# Changing a minibinder against an ArsR family transcriptional regulator

The site on this ArsR family transcriptional regulator poses a mixed chemical problem: its helices display leucines, isoleucines and tyrosines among charged arginines and glutamates. A binder has to bury oily surface while accommodating the charges beside it. The candidate here is a 76-residue minibinder with two helices.

Target sequence: MGEEGEGDISKRLEELSRKLDRIMDRIQLLEMVLLNKPEYAGLIPYLKLARMGISLYDEPLRVISRLRAAELYIREPSIGRDEINRCIIQALALKGPLNISAITREVRLMRGRASRRIIRNRVRRLEGRGVLQQIDGQGKVYKLTGSGHRVATSRHKP

Starting binder sequence: MSEEEEEEFFERMERVFKRLFKREIKKFKKLVKKEAASSGDGSLFYLVEDLVLEVMYTMKDDIMEILEEMRRRRRR

Here is the predicted structure of the unmutated complex.
Amino acid sequence: MGEEGEGDISKRLEELSRKLDRIMDRIQLLEMVLLNKPEYAGLIPYLKLARMGISLYDEPLRVISRLRAAELYIREPSIGRDEINRCIIQALALKGPLNISAITREVRLMRGRASRRIIRNRVRRLEGRGVLQQIDGQGKVYKLTGSGHRVATSRHKP
Amino acid sequence: MSEEEEEEFFERMERVFKRLFKREIKKFKKLVKKEAASSGDGSLFYLVEDLVLEVMYTMKDDIMEILEEMRRRRRR
Repeated sequence: MGEEGEGDISKRLEELSRKLDRIMDRIQLLEMVLLNKPEYAGLIPYLKLARMGISLYDEPLRVISRLRAAELYIREPSIGRDEINRCIIQALALKGPLNISAITREVRLMRGRASRRIIRNRVRRLEGRGVLQQIDGQGKVYKLTGSGHRVATSRHKP
Repeated sequence: MSEEEEEEFFERMERVFKRLFKREIKKFKKLVKKEAASSGDGSLFYLVEDLVLEVMYTMKDDIMEILEEMRRRRRR
């Protein structure tokens, strides 16, 4: 009973993302229909502008997804009990993907001191637990796992 | 984690979101100005701008409500 609210926030974020995707898909469908109707072809640039404007919400949604992911990780006692873990997770939530040097700098700003060696060790431990992951093709940069809201179609292979 | 630390984190995330939203609005307005400038009559592009901005601000309100709900659930 008391945990029902946790799922609601995640569902609301997913519903908002789906709403945006539906709006953009419907506008794109209208664009395609009008391509075959010369008397209405002049409307296509306006529809494209509207769709492009709505798509600019992609980045704000990624930020909210990062906030939610960070909140969930910090609440796990095995992770959130450690101040350095919390600082690393908050840094990635606030700034997005970062390399070890940038993470160290952000943690130093939050708690007054940070050792690059200690940060590297904690990042590796958090990566091993699935909390962080390296960005493909950018092996020095880390992001929060699950922080990408569904802005693009899933790329998982079966 | 103390209540003060949690509140500080939510305040920072709220500021990041608001700053980013303003940035995306600026991007959109620049795009509209570009499209209107390349047209002989750009007035309809600014009408589209008004309609899209209405949608964008409505969605901002939805997101702010989600942030407030997350914040409220921390106050137990």

Every structure and outcome below is a computed estimate, and none has been measured. Each trial makes one change to the working design, the best binder so far.

## Trial 1: L67F

Binder Leu67, in helix 2, rests against target Ile64. Does L67F compromise recognition of the target?

Result: Yes, predicted recognition suffers, and leucine stays. The variant has no reliable modelled placement, so it is only an inference that a rigid ring fits poorly beside Ile64.

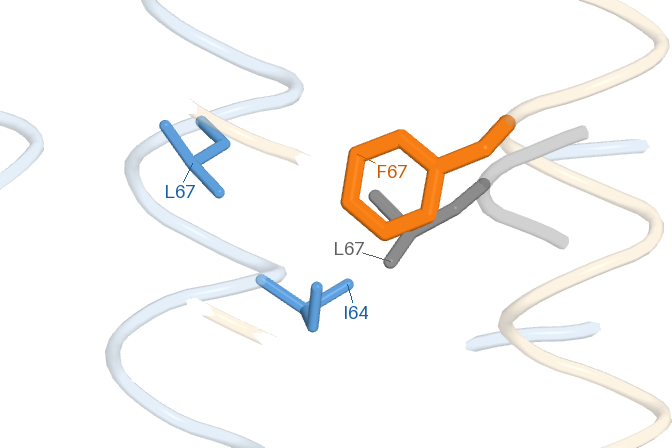
L67F with target Ile64 and Leu67, showing the old side chain in gray, the new one in orange and target residues in blue. The close-ups each come from a single predicted structure, whose polar contacts are dashed; some don't hold up in repeat predictions, and the text doesn't count them.

## Trial 2: F21R

Binder Phe21, in helix 1, lies against target Tyr57. What does F21R do to affinity?

Result: It lowers predicted affinity and is dropped. No dependable complex emerges. Arginine probably forfeits aromatic packing and brings charge into an oily patch.

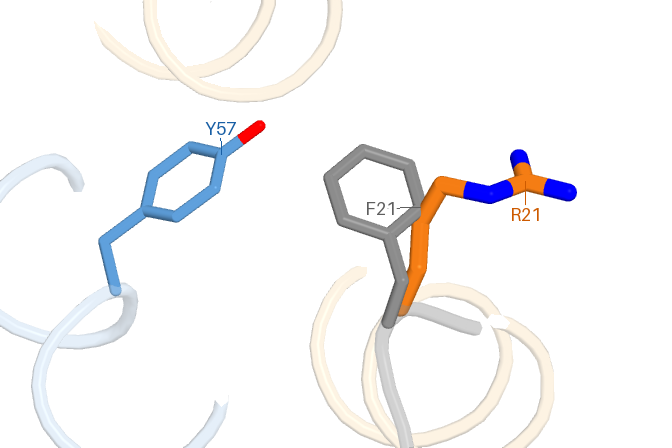
F21R laid onto the earlier design's pose, with target Tyr57.

## Trial 3: V52L

Binder Val52, in helix 2, sits over target Ala50 and Gly53. Is V52L a gain, a loss or neutral for binding?

Result: A predicted loss, so valine remains. How this variant docks is uncertain. Leucine branches farther from the backbone, a shape that may sit badly over these small residues.

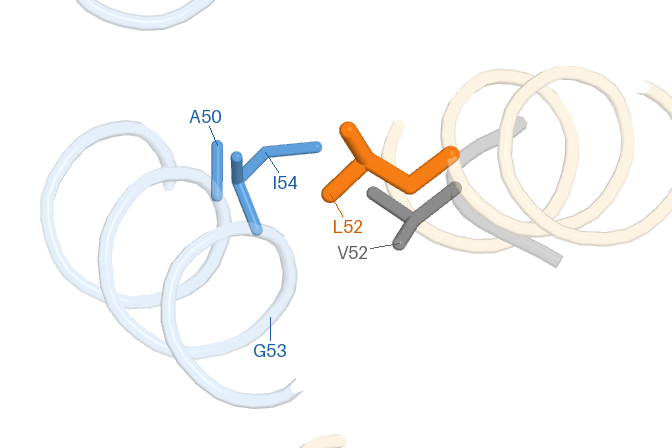
V52L with target Ala50, Gly53 and Ile54.

## Trial 4: F28Q

Binder Phe28, in helix 1, covers target Leu49 and Gly53. If built, would F28Q beat the working design at binding?

Result: Probably not; it is predicted to fall far short and is discarded. The model cannot place it with confidence. Glycine leaves a flat patch on the target helix, which a ring presumably covers better than a polar amide does.

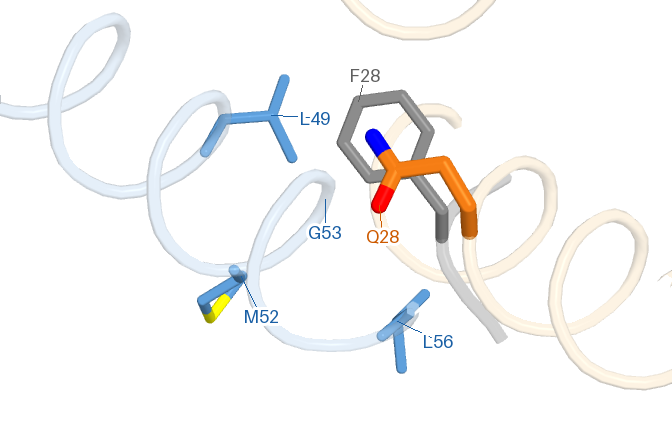
F28Q with target Leu49, Met52, Gly53 and Leu56.

## Trial 5: V52H

Binder Val52 still touches target Ala50 and Gly53. True or false: V52H changes binding very little?

Result: True, as predicted, and valine stays. His52 touches target Gly53 and Ile54 and hydrogen-bonds to the Gly53 backbone. Losses elsewhere, including a backbone hydrogen bond between binder Lys60 and target Tyr57, may offset this. Since histidine is tolerated, size alone cannot explain the leucine outcome.

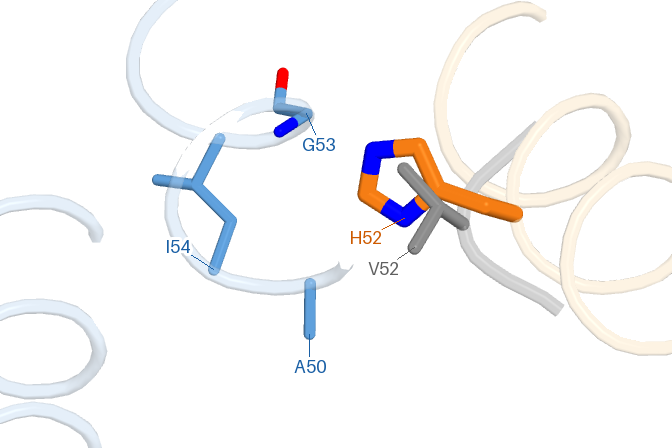
V52H with target Ala50, Gly53 and Ile54.

## Trial 6: M70V

Binder Met70, in helix 2, reaches target Ile9, Leu67, Arg68 and Glu71. Does M70V compromise recognition?

Result: Yes, modelled recognition is poorer, so methionine is retained. The variant's placement is unreliable, but valine is probably too short to span these residues, and it is also less suited to a helix.

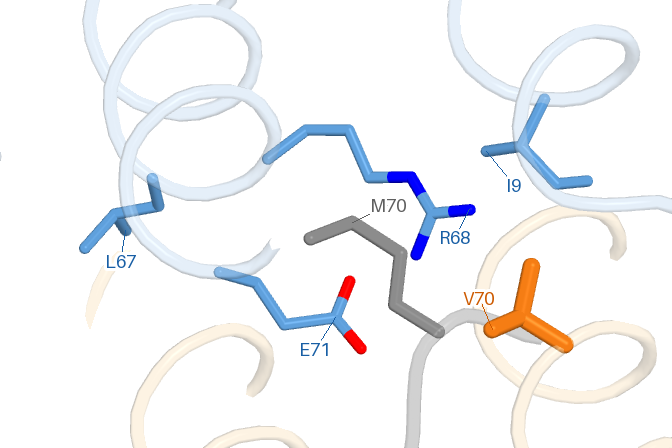
M70V with target Ile9, Leu67, Arg68 and Glu71.

## Trial 7: R74F

Binder Arg74, near the end of helix 2, forms a salt bridge with target Glu71 and lies against the like-charged target Arg75. What does R74F do to affinity?

Result: It raises predicted affinity and enters the working design. Phe74 makes no consistent target contact here, while binder Phe9 shifts from target Leu67 to Ile74. Relief of the repulsion from Arg75 may outweigh the lost salt bridge.

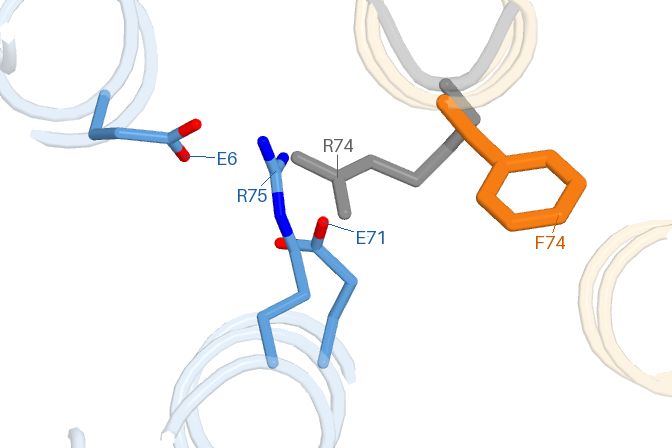
R74F with target Glu6, Glu71 and Arg75.

## Trial 8: K27R

Binder Lys27, in helix 1, only grazes target Leu56. Is K27R a gain, a loss or neutral?

Result: Neutral in the prediction, so lysine stays. Arg27 is equally peripheral. Elsewhere, binder Glu5 gains a hydrogen bond to target Gln90 and binder Glu65 loses its salt bridge to target Arg12, among shifts that appear to balance.

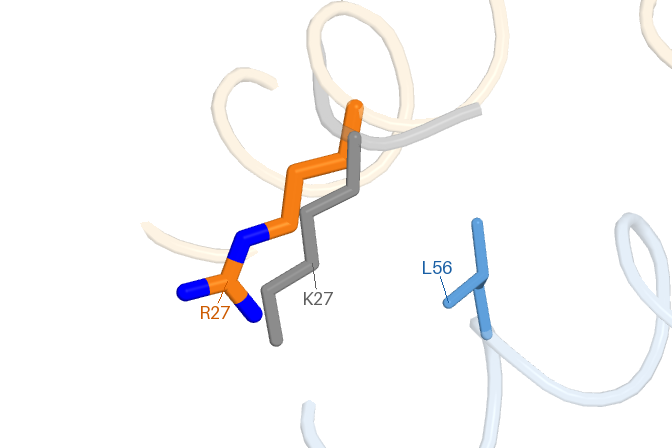
K27R with target Leu56.

## Trial 9: E5Q

Binder Glu5, early in helix 1, forms a salt bridge with target Arg86. If built, would E5Q outdo the working design?

Result: Probably not; its computed binding is far worse, and glutamate remains. Gln5 merely brushes Arg86. Because glutamine keeps roughly the same shape, the missing negative charge is the likely cause.

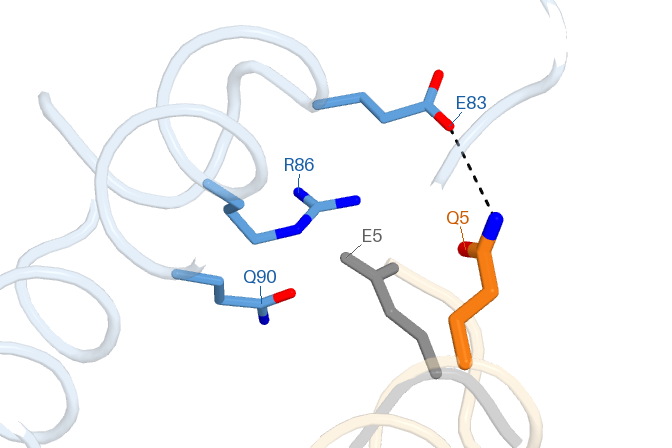
E5Q with target Glu83, Arg86 and Gln90.

## Trial 10: K27E

Binder Lys27 has only its faint contact with target Leu56. True or false: reversing its charge with K27E changes binding very little?

Result: True; predicted binding is about the same, and the change is not kept. Glu27 also just skims Leu56, although some contacts rearrange elsewhere. Charge seems unimportant at this position.

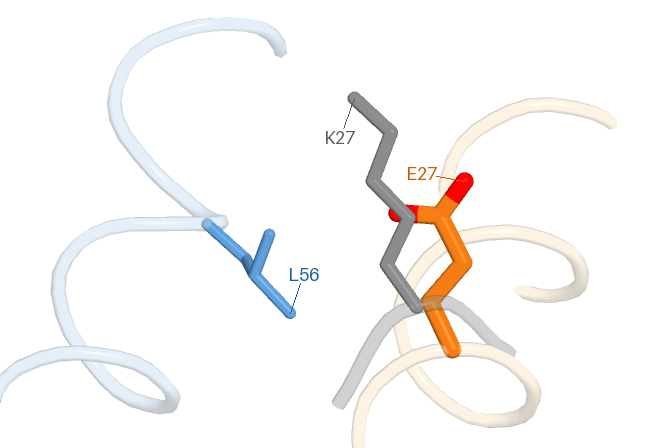
K27E with target Leu56.

## Trial 11: F9W

Binder Phe9, in helix 1, nestles among target Ile74, Gln90 and Leu94. Does F9W compromise recognition?

Result: No, predicted recognition improves, and F9W joins R74F in the working design. Trp9 touches target Leu67, Gln90 and Leu94. Binder Phe17 gains target Val63 and Leu67, and binder Phe21 gains target Pro60, while some other contacts lapse. The larger ring may fill this hollow better and reseat helix 1.

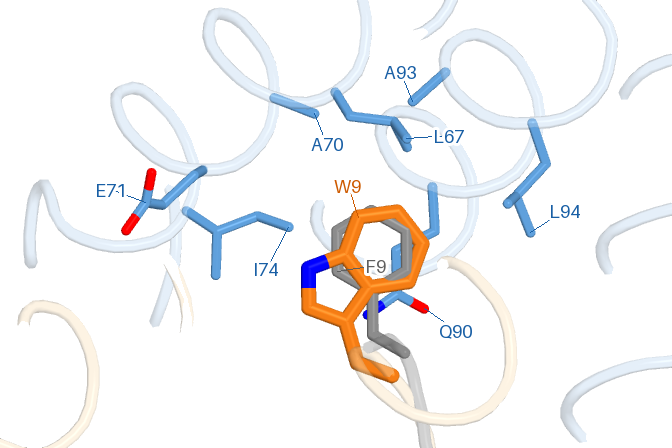
F9W with target residues including Leu67, Ile74, Gln90 and Leu94.

## Trial 12: L20F

Binder Leu20, midway along helix 1, meets target Glu59, Pro60 and Val63. What does L20F do to affinity?

Result: It sharply lowers predicted affinity and is rejected. The model finds no trustworthy bound arrangement. A bulky ring may wedge the binder away from the target helix.

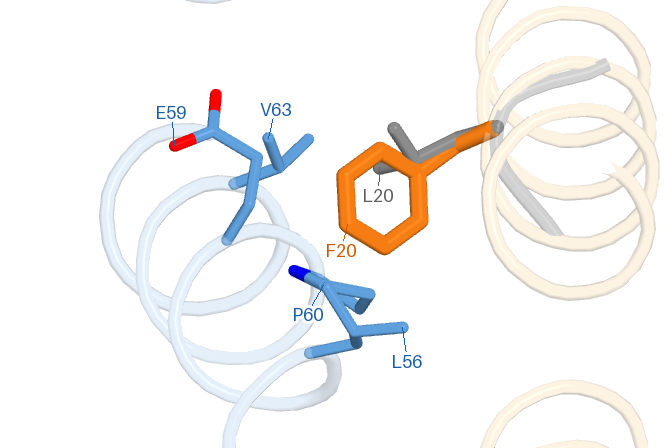
L20F laid onto the earlier design's pose, with target Leu56, Glu59, Pro60 and Val63.

## Trial 13: E69L

Binder Glu69, in helix 2, leans on target Ile9. Is E69L a gain, a loss or neutral?

Result: Neutral for modelled binding, so glutamate stays. Leu69 touches the same isoleucine, and binder Leu67 loses contact with target Ile64. The oilier side chain apparently finds little extra to bury.

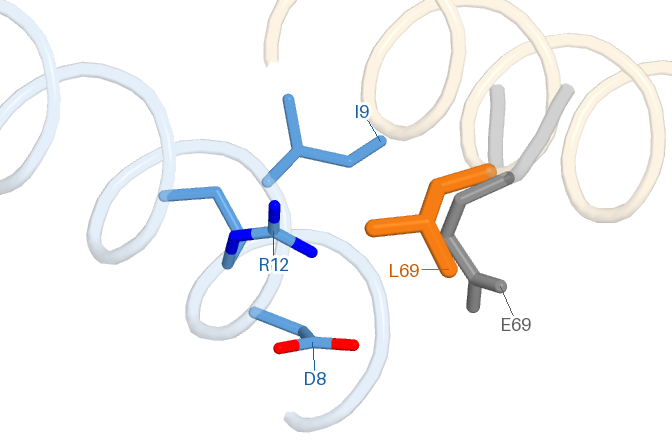
E69L with target Asp8, Ile9 and Arg12.

## Trial 14: L20A

Binder Leu20 still contacts target Glu59, Pro60 and Val63. If built, would L20A beat the working design at binding?

Result: Most likely, yes, by prediction, and L20A is carried forward. Ala20 touches only Val63. Binder Trp9 trades target Leu67 for Ala70 and Ile74, binder Val16 reaches target Leu94, and binder Phe17 loses target Val63 and Ile64. Together with L20F, this suggests a tight spot where a small side chain lets helix 1 settle.

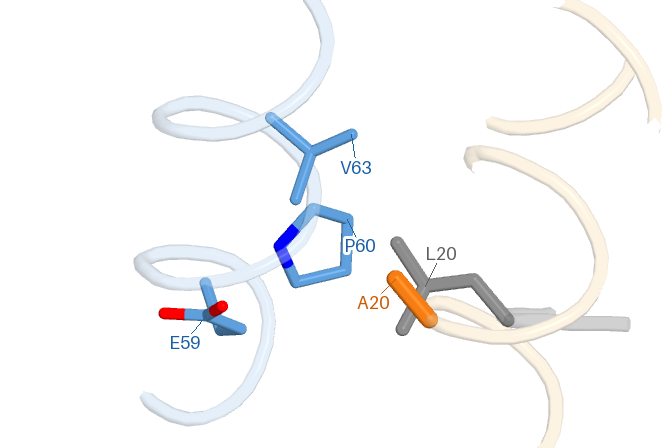
L20A with target Glu59, Pro60 and Val63.

## Trial 15: E69L

With Ala20 now in the binder, its Glu69 still rests on target Ile9. True or false: E69L changes binding very little in this setting?

Result: True; the prediction is again about even, and glutamate remains. Leu69 keeps the Ile9 contact, while binder Asp62 leaves target Leu16 and binder Arg73 loses a salt bridge to target Asp8. The contacts do not explain why these losses cost so little.

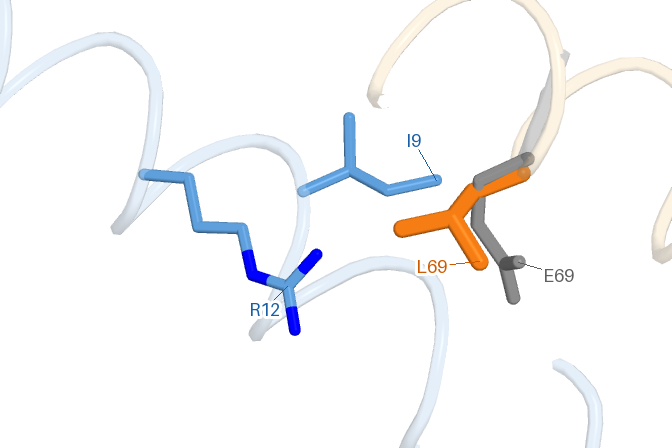
E69L with target Ile9 and Arg12.

## Trial 16: M13E

Binder Met13, in helix 1, presses against target Leu67. Does M13E compromise recognition?

Result: Yes, predicted recognition is severely compromised, so methionine stays. No convincing docking is found. Glutamate would probably have to shed water to bury its charge against a hydrophobic surface, which is costly.

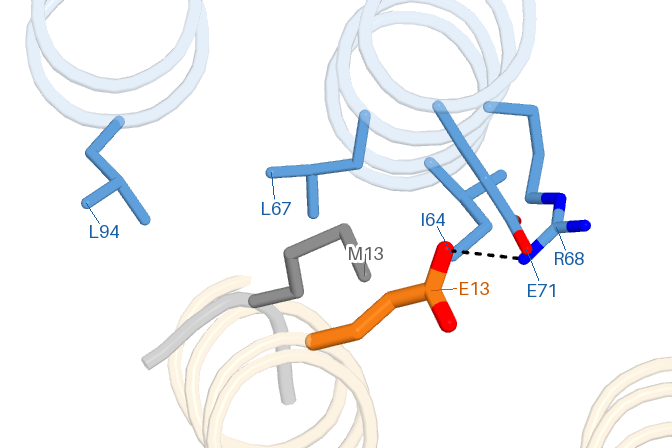
M13E with target Ile64, Leu67, Arg68, Glu71 and Leu94.

## Trial 17: D41E

Binder Asp41, in the loop between the helices, scarcely reaches target Tyr46. What does D41E do to affinity?

Result: It leaves predicted affinity essentially unchanged and is not adopted. The longer Glu41 hydrogen-bonds to Tyr46, but such a bond from a loop may be worth little more than the bonds to water it replaces.

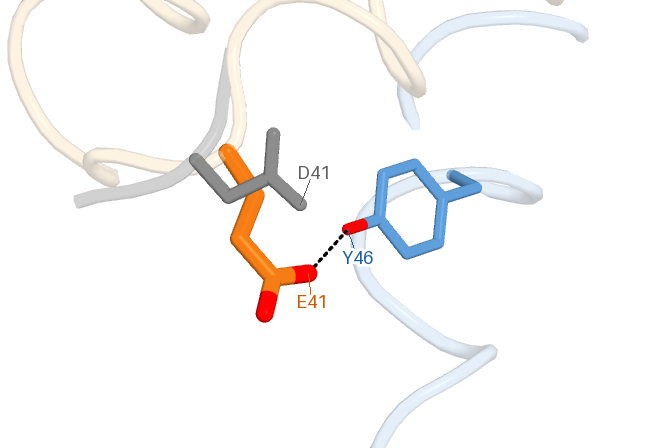
D41E with target Tyr46.

## The final design: F9W, L20A and R74F

The best design overall carries these three changes. It is predicted to bind far better than the starting binder, and its interface is modelled with confidence.

Final binder sequence: MSEEEEEEWFERMERVFKRAFKREIKKFKKLVKKEAASSGDGSLFYLVEDLVLEVMYTMKDDIMEILEEMRRRFRR

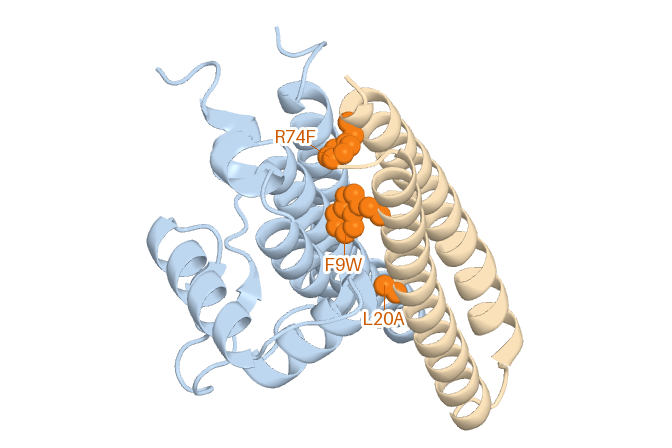
The final complex, with the target in pale blue, the binder in pale orange and the changed side chains Trp9, Ala20 and Phe74 as orange spheres.

## What does this target want from a binder?

The predictions favor a long hydrophobic face with a well-placed negative charge. On binder helix 1, that means Glu5 paired with target Arg86, a large aromatic Trp9 beside target Gln90 and Leu94, and nonpolar Met13 against target Leu67. Farther along, they favor small Ala20 opposite target Val63, with the rings of Phe21 on target Tyr57 and Phe28 over target Leu49 and Gly53.

On binder helix 2, they favor valine or histidine over leucine at 52, leucine over phenylalanine at 67, and long methionine over valine at 70. At 74 they prefer uncharged phenylalanine to arginine, and in the final model its ring lies against target Glu71, Ile74 and Arg75. Binder positions 27, 41 and 69 tolerate the changes tried without benefiting.

The predictions argue against polar or charged replacements at binder positions 13, 21 and 28, neutralizing Glu5, adding bulk at 20, and probably placing positive charge beside target Arg75. Size has to be judged locally, since a larger side chain is favored at 9 and a smaller one at 20.